User: The target is an NAD(P)-binding domain-containing protein from Sordariomycetes.

Target sequence (residues unprefixed): MSTVLVAGGTGSIGRAIVEALVEQGKFKVTVLGRKSNAELEERLGARVIATDYGTVDGLVSILEENKVDTVISALGGLAPPDAEKALIHAAEASSVTRRFIPSVFGVKYRPEYA

Starting antibody Fv (heavy chain H:, light chain L:, each numbered sequentially): VH: QVQLQQSGPGLVKPSGTLSLTCAVSGASISRGGLWSWVRQSPGRGLEWIGGINYDGETYYSPSLKSRVTMSVDQPKNQFSLHLTSVTAADTAVYYCARTNNIGLYWGQGTLVTVSS VL: DIQLTQSPSSLSVSVGDRVTITCRASQAIGKDLAWYQQKPGKAPKLLLYAASTLRSGVPSRFSGSGSGTDFTLTISSLQPEDFATYYCQHNDLPLFFGGGTKVEIK

Folding the sequences together gives this model.
């Protein structure tokens, strides 16, 4: 079963993505968020890993330990500066990650031509 | 709040087919992730049999896959297990469960005895 | 194929005792491990998931630890309602369960 990680998955749009993936029953879903607690994880049906996106190596460890095949970014305006850039670098460096899907917020993350 | 109610015969003859149904309330089966069957016996302990999602895609235990079929009935909000060619080794308490990335949420279980 | 080996298979203990149960996975599974409590005649109930996260409503005397291959469930001071069988479970498909640990009154 494919493992999908949703960054920013505790925000309003990110939560909707997480809930849709979990409801399909076809994916192992892991969420990156600012905070985690049991009530939130149980409501989502998915593990939430708290991160501040502080280092690329820390993000690589998360991706590899959880065998993340696909990263979906739902990072929005409340995310730390450069969080998606660090995540992209981590996905590139990860030995198990094959795909990065930029945010449905497209405007914020898409046209930067990195 | 999701409730799982099992039904089906408690006695099955050897070489026959074990058939169980799980009715789901408090959630739509189409929105609940993976719906599983697990059994428990003194000799084998807890054993996951398989699971099915709302559109009928199945995931079966490698050890049982040749004898197992599952189905979903979305209008009735139910899912079912069929295990063929049963022997005494298939005597167990059978549970249906909702399965997600946190864990299993179990129904009440029903004992199925395989005996002549 | 993941095999989960629980130790011990049974314990005879008294109310107030500290109880420690181990679960060893045959290969690294990260933190994809859950713990269930089962009383006679009842379905298993989820206690902990993701190795160490208590399910809402589970008493704080229960704790879990581990990552990779070695995992532990601890009950800091056993209560009368804690006499039960405990199972670990690898929570990724296909699902695998440990053999169980029966915690009995001494």
């Amino acid at each position: 079963m494919s493992t999908v990680l949703v960054a920013g998955g505790t925000g309003s749009i990110g939560r909707a993505i997480v809930e849709a993936l979990v409801e399909q029953g076809k994916f192992k879903v892991t969420v990156l968020g600012r905070k985690s607690n049991a009530e939130l994880e149980e409501r989502l049906g998915a593990r939430v890993i708290a991160t501040d996106y502080g280092t690329v190596d820390g993000l690589v460890s998360i991706l590899e330990e959880n065998k993340v095949d696909t990263v979906i970014s739902a990072l929005g305006g409340l995310a730390p500066p450069d969080a998606e850039k660090a995540l992209i670098h981590a996905a590139e460096a990860s030995s198990v990650t094959r795909r990065f899907i930029p945010s449905v917020f497209g405007v914020k993350y898409r046209p930067e031509y990195a | 709040q999701v409730q799982l109610q099992q039904s089906g015969p408690g006695l099955v003859k050897p070489s026959g087919t074990l058939s169980l149904t799980c009715a789901v309330s408090g959630a739509s089966i189409s929105r609940g992730g993976l719906w599983s069957w697990v059994r428990q016996s003194p000799g084998r302990g807890l054993e996951w049999i398989g699971g099915i999602n709302y559109d009928g895609e199945t995931y079966y235990s490698p050890s049982l896959k040749s004898r197992v079929t599952m189905s979903v009935d979305q209008p009735k909000n139910q899912f079912s297990l069929h295990l063929t060619s049963v022997t005494a080794a298939d005597t167990a308490v059978y549970y249906c469960a909702r399965t997600n990335n946190i864990g299993l949420y179990w129904g009440q279980g029903t004992l199925v005895t395989v005996s002549s | 194929d993941i095999q989960l080996t629980q130790s011990p298979s049974s314990l005879s203990v008294s109310v107030g005792d500290r109880v420690t149960i181990t679960c060893r996975a045959s290969q690294a599974i990260g933190k994809d491990l859950a713990w269930y409590q089962q009383k006679p005649g009842k379905a298993p109930k989820l206690l902990l998931y993701a190795a160490s996260t208590l399910r809402s409503g589970v008493p704080s005397r229960f704790s879990g630890s581990g990552s990779g291959t070695d995992f532990t469930l601890t009950i800091s001071s056993l209560q009368p309602e804690d006499f039960a069988t405990y199972y670990c479970q690898h929570n990724d498909l296909p699902l695998f369960f440990g053999g169980g640990t029966k915690v009995e009154i001494k």

Advisor: All structures and outcomes here are computed predictions, not measurements.

User: The first candidate is H:G33T/H:N100L/L:R55M. H:G33 hydrogen-bonds to E23, backbone to backbone, H:N100 rests on G45, and L:R55 lies against E42. Does it strengthen or weaken the predicted complex?

Advisor: Weakens it greatly, so the starting design stays. No reliable pose emerges, leaving no way to read new contacts or single out an edit.

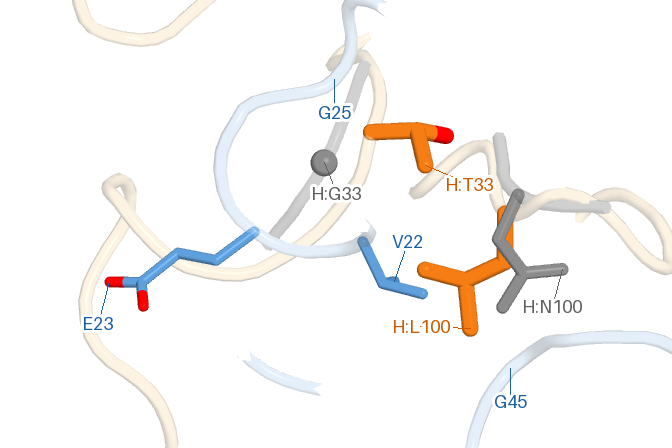
H:G33T and H:N100L near V22, E23, G25 and G45, with old side chains gray, new ones orange and target residues blue. These views use one predicted model apiece and draw its polar contacts as dashes; the text counts only contacts that most of the models share.

User: In CDR-H2, H:Y54 leans on Q24. What is the expected affinity change for H:Y54K?

Advisor: An increase, making this the best design so far. The lysine lies against E23, and H:N53 gains a hydrogen bond to the Q24 backbone, though H:D55 loses its salt bridge with K26. A positive side chain probably suits this acidic helix end.

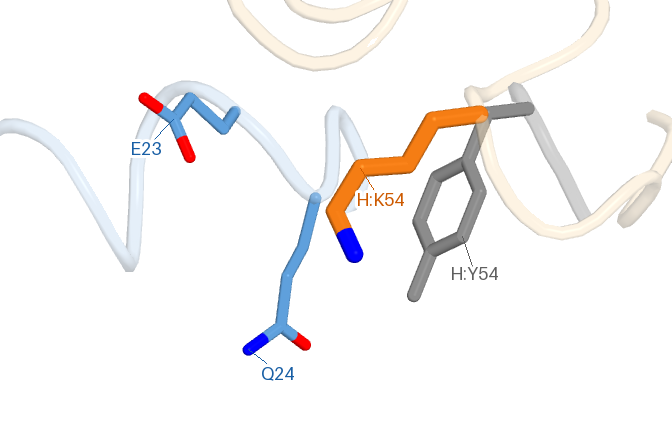
H:Y54K with E23 and Q24.

User: In CDR-H1, H:R31 presses against E23 in a salt bridge, and H:L34 grazes G25. H:R31K/H:L34Q: keep or toss?

Advisor: Keep; predicted binding improves, and both edits join H:Y54K. Lysine preserves the salt bridge, while glutamine settles on G25 and hydrogen-bonds to its backbone. H:N53 also reaches G25, and H:N101 trades a bond to the F27 backbone for one to G45. Engaging exposed backbone may help, but neither edit is isolated.

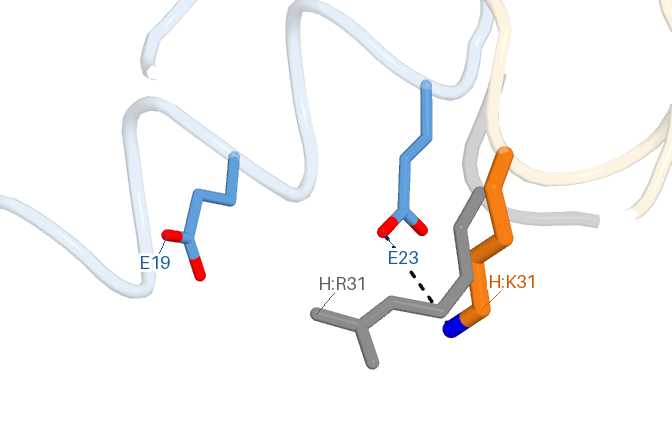
H:R31K with E19 and E23.

User: H:N53 touches G25 and bonds to the Q24 backbone. Framework residue L:Y49 lies against and hydrogen-bonds to A38 and E41, and L:S56 bonds to E42. Does H:N53D/L:Y49R/L:S56T strengthen or weaken the modelled complex?

Advisor: Weakens it, so it is dropped. Aspartate pairs with K26, arginine pairs with E41 and E42, and threonine keeps serine's bonds. However, the Q24 bond goes, as do the L:R55 salt bridge to E42, the H:I102 contact with E41 and an H:N101 bond to G45. The new charge pairs may simply displace better interactions.

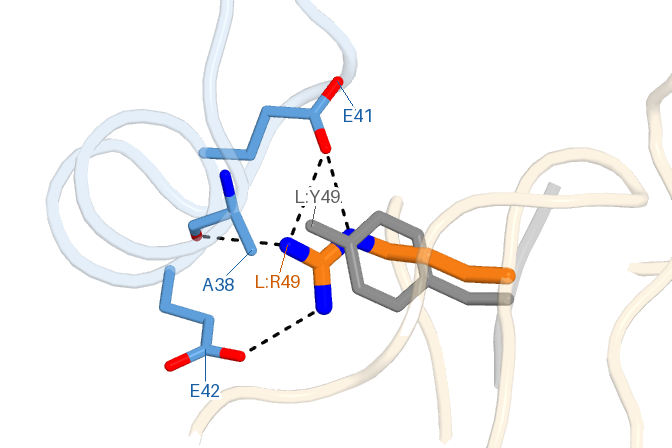
L:Y49R with A38, E41 and E42.

User: H:G32 has no consistent target contact. What affinity change is expected for H:G32N?

Advisor: A decrease, so glycine stays. Asparagine only brushes V22 and E23, and although H:E57 moves against K26, H:K31 loses its salt bridge with E23. In this version of the loop, the edit may unsettle its neighbor.

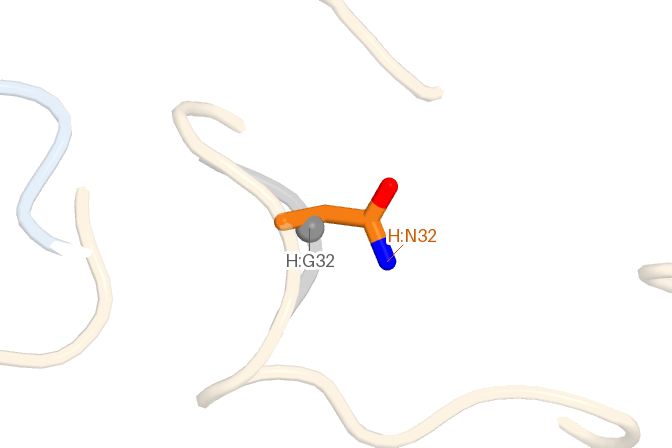
H:G32N, with no target residue near enough to draw.

User: In CDR-L2, L:R55 forms a salt bridge with E42. L:R55P: keep or toss?

Advisor: Either. Predicted binding is about the same, and the best design so far keeps arginine. Proline merely skims A38 and E42, which suggests the salt bridge contributes little overall.

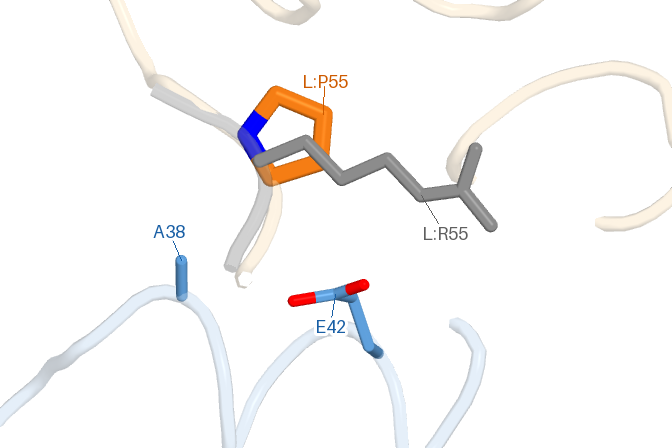
L:R55P with A38 and E42.

User: H:K31 pairs with E23. In CDR-H3, H:N101 lies against K28 and hydrogen-bonds to the backbones of V29 and G45. Is H:K31N/H:N101F predicted to strengthen or weaken the complex?

Advisor: Weaken it greatly, and it is discarded. Asparagine hardly reaches E23, phenylalanine lies on A46 and R47 without the old hydrogen bonds, and L:R55 loses its salt bridge. A ring cannot replace an amide's bonds to backbone, a plausible cost, though the lost charge at H:31 may matter too.

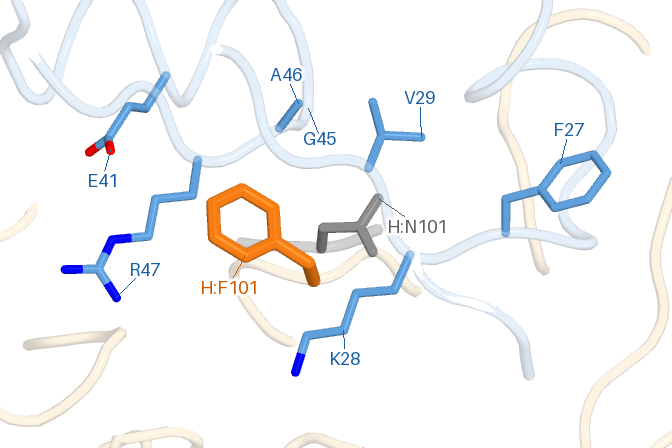
H:N101F amid F27, K28, V29, E41, G45, A46 and R47.

User: L:D32 pairs with K28, L:Y49 holds A38 and E41, and L:A50 just reaches R47. What is the expected affinity change for L:D32F/L:Y49R/L:A50T?

Advisor: A large decrease, so none is kept. Phenylalanine touches K28 and N66 but cannot form the salt bridge, and threonine meets R47. Arginine again pairs with E41 and E42, accompanied by the same losses at H:N101, H:I102 and L:R55. That repetition casts suspicion on L:Y49R, and leaving K28 without this partner may add to the damage.

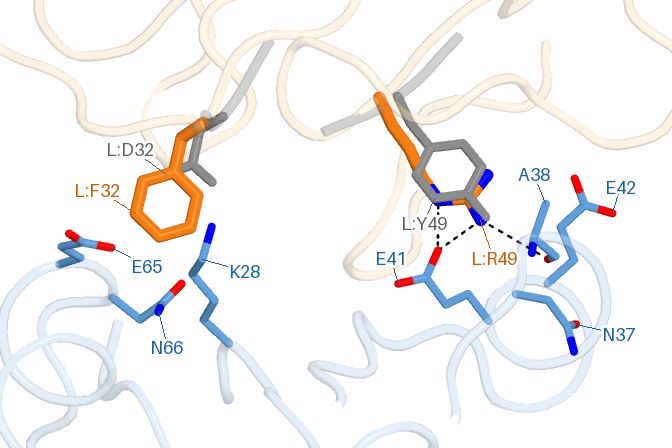
L:Y49R and L:D32F with K28, N37, A38, E41, E42, E65 and N66.

User: H:I102 nestles against E41, G45 and A46, L:R55 pairs with E42, and L:L93 rests on M1. H:I102F/L:R55P/L:L93G: keep or toss?

Advisor: Toss; predicted binding worsens. Phenylalanine covers isoleucine's patch plus E42, while proline and glycine make only glancing contacts. Backbone bonds appear at F27 and K67, but H:Q34 loses its bond to G25, H:N53 leaves G25, and H:N100 leaves G45. Since L:R55P alone is neutral, the bulkier ring or the reduced cover on M1 is the likelier cause.

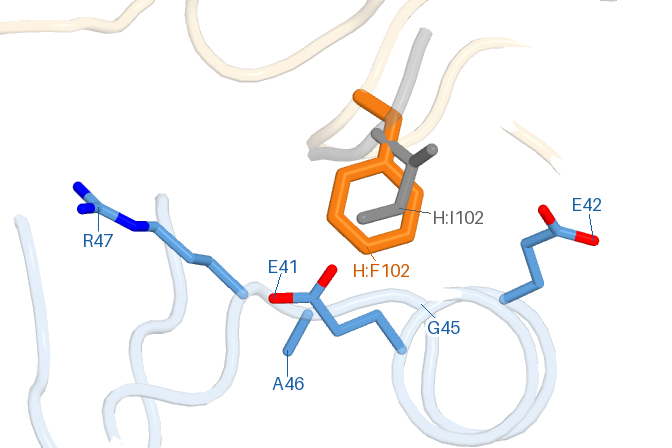
H:I102F with E41, E42, G45, A46 and R47.

User: H:G33 sits lightly beside V22, E23 and G25. Does H:G33E strengthen or weaken the predicted complex?

Advisor: Weakens it greatly, so it is dropped. Glutamate lies against V22 and H:E57 reaches K26, but H:K31 loses close contact with E23, while H:N100 and H:N101 loosen their hold on G45. A negative charge probably fits poorly beside hydrophobic V22 and acidic E23.

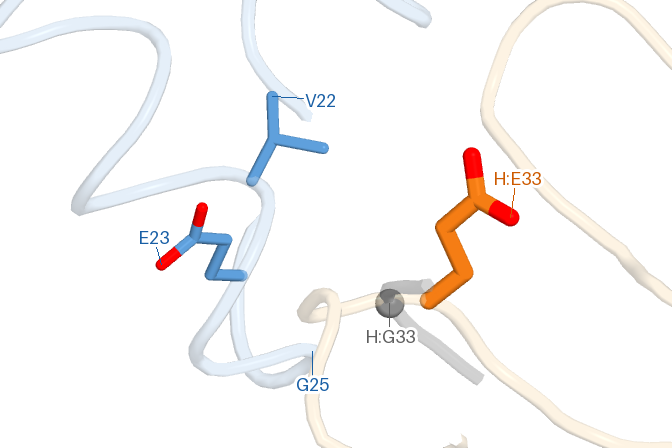
H:G33E with V22, E23 and G25.

User: H:Q34 touches G25 and bonds to its backbone, and L:R55 pairs with E42. What affinity change is expected for H:Q34P/L:R55L?

Advisor: A decrease, so neither is kept. Proline lies against E23 and G25 without the hydrogen bond, leucine touches E42 without the salt bridge, and H:N53 slips off G25. Given that L:55 can give up its charge, proline constraining CDR-H1 is a reasonable but unproven explanation.

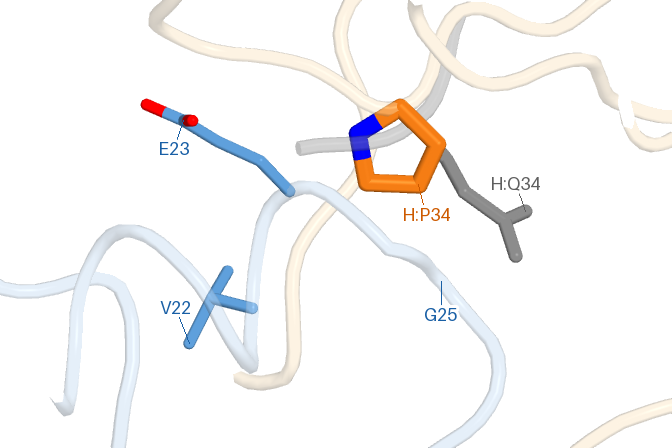
H:Q34P with V22, E23 and G25, the old binder overlaid on the new pose.

User: H:D55 now has no lasting target contact, H:N100 rests on G45, and L:L93 on M1. H:D55L/H:N100Q/L:L93V: keep or toss?

Advisor: Toss; predicted binding worsens. Leucine finds no partner, and glutamine and valine keep the old contacts. L:S67 gains a bond to E65, but H:N101 loses one to G45, H:I102 leaves E41, and L:R55 loses its salt bridge. The contacts don't reveal which edit is responsible.

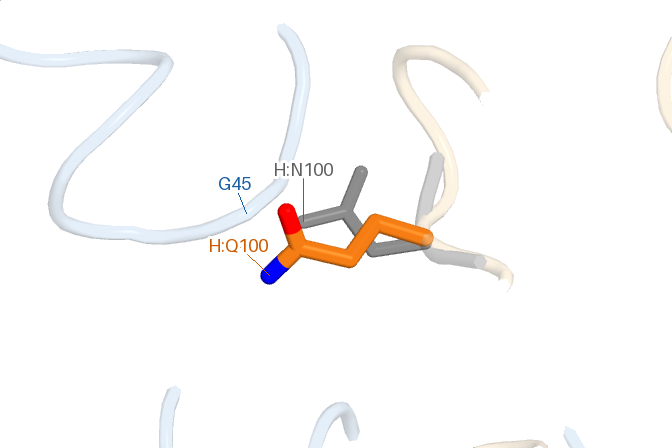
H:N100Q with G45.

User: H:G32 has no steady partner, H:G33 skims V22, E23 and G25, and H:Q34 bonds to the G25 backbone. Does H:G32N/H:G33M/H:Q34L strengthen or weaken the modelled complex?

Advisor: Strengthens it, and this becomes the best design so far. Methionine settles against M1 and V22, while asparagine and the restored leucine touch the target only lightly. H:N53 and H:Y59 now bond to the G25 backbone and H:E57 lies against K26, though H:K31 loses some contact with E23 and L:S56 loses a bond to E42.

A flexible, nonpolar side chain plausibly suits this patch where glutamate does not, and CDR-H2 seems to take over glutamine's role. Still, the gain belongs to the combination, and H:G32N alone is unfavorable.

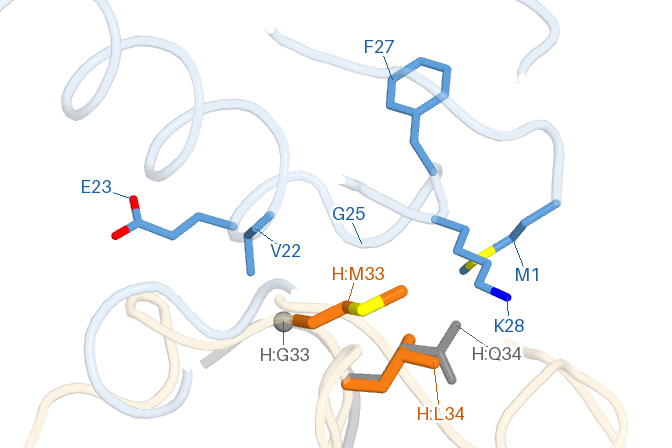
H:G33M and H:Q34L with M1, V22, E23, G25, F27 and K28.

User: H:Y59 lies against M1 and bonds to the G25 backbone. What is the expected affinity change for H:Y59S?

Advisor: A decrease, so tyrosine stays. Serine makes no lasting contact, H:N53 lets go of G25, and H:E57 draws back from K26. New contacts from H:K54 to E23 and L:D92 to M1 don't compensate. Serine keeps a hydroxyl but apparently lacks the ring's reach and surface.

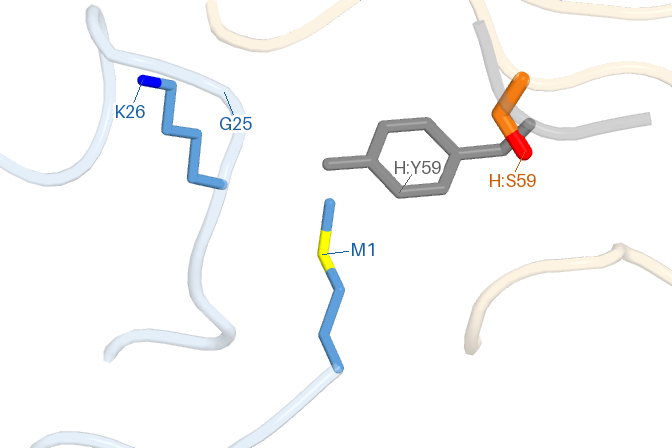
H:Y59S with M1, G25 and K26.

User: L:D32 pairs with K28, and L:Y49 lies against and bonds to A38 and E41. L:D32R/L:Y49I: keep or toss?

Advisor: Toss; predicted binding worsens greatly, with no dependable pose to inspect. Arginine would put a positive charge beside K28, and isoleucine lacks tyrosine's hydroxyl, so either could contribute.

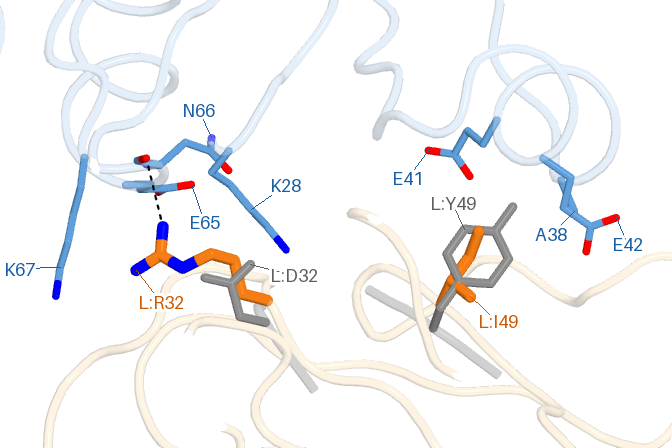
L:D32R and L:Y49I with K28, A38, E41, E42, E65, N66 and K67.

User: Which design is best overall?

Advisor: The one carrying H:R31K/H:G32N/H:G33M/H:Y54K, with H:34 back to leucine. It is predicted to bind far better than the start, with a confidently modelled interface.

Final sequence: VH: QVQLQQSGPGLVKPSGTLSLTCAVSGASISKNMLWSWVRQSPGRGLEWIGGINKDGETYYSPSLKSRVTMSVDQPKNQFSLHLTSVTAADTAVYYCARTNNIGLYWGQGTLVTVSS VL: DIQLTQSPSSLSVSVGDRVTITCRASQAIGKDLAWYQQKPGKAPKLLLYAASTLRSGVPSRFSGSGSGTDFTLTISSLQPEDFATYYCQHNDLPLFFGGGTKVEIK

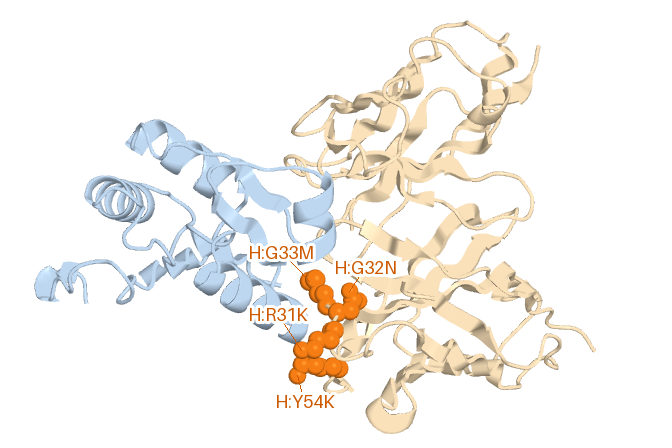
The final complex, with the target pale blue, the binder pale orange and side chains that differ from the start as orange spheres.

User: What does this target want from a binder?

Advisor: The predictions favor nonpolar cover for M1 and V22, from H:M33, H:Y59 and L:L93. They favor polar groups that reach exposed backbone: H:N53 at Q24 and G25, H:Y59 at G25, and H:N101 at V29 and G45. Charges are complementary, with lysine at H:31 and H:54 near E23, H:E57 at K26, and L:D32 and L:D92 at K28. Around the A38 to E42 helix and the following loop, they favor tyrosine at L:49, isoleucine at H:102 and asparagine at H:100, while L:55 can do without its charge.

They disfavor glutamate at H:33, serine at H:59, and H:G32N without its accompanying edits. Candidates that replace L:D32, L:Y49 or H:N101 also fare poorly, though always with other edits present. Extra salt bridges appear to be a poor trade when they disturb the existing backbone bonds and close fit.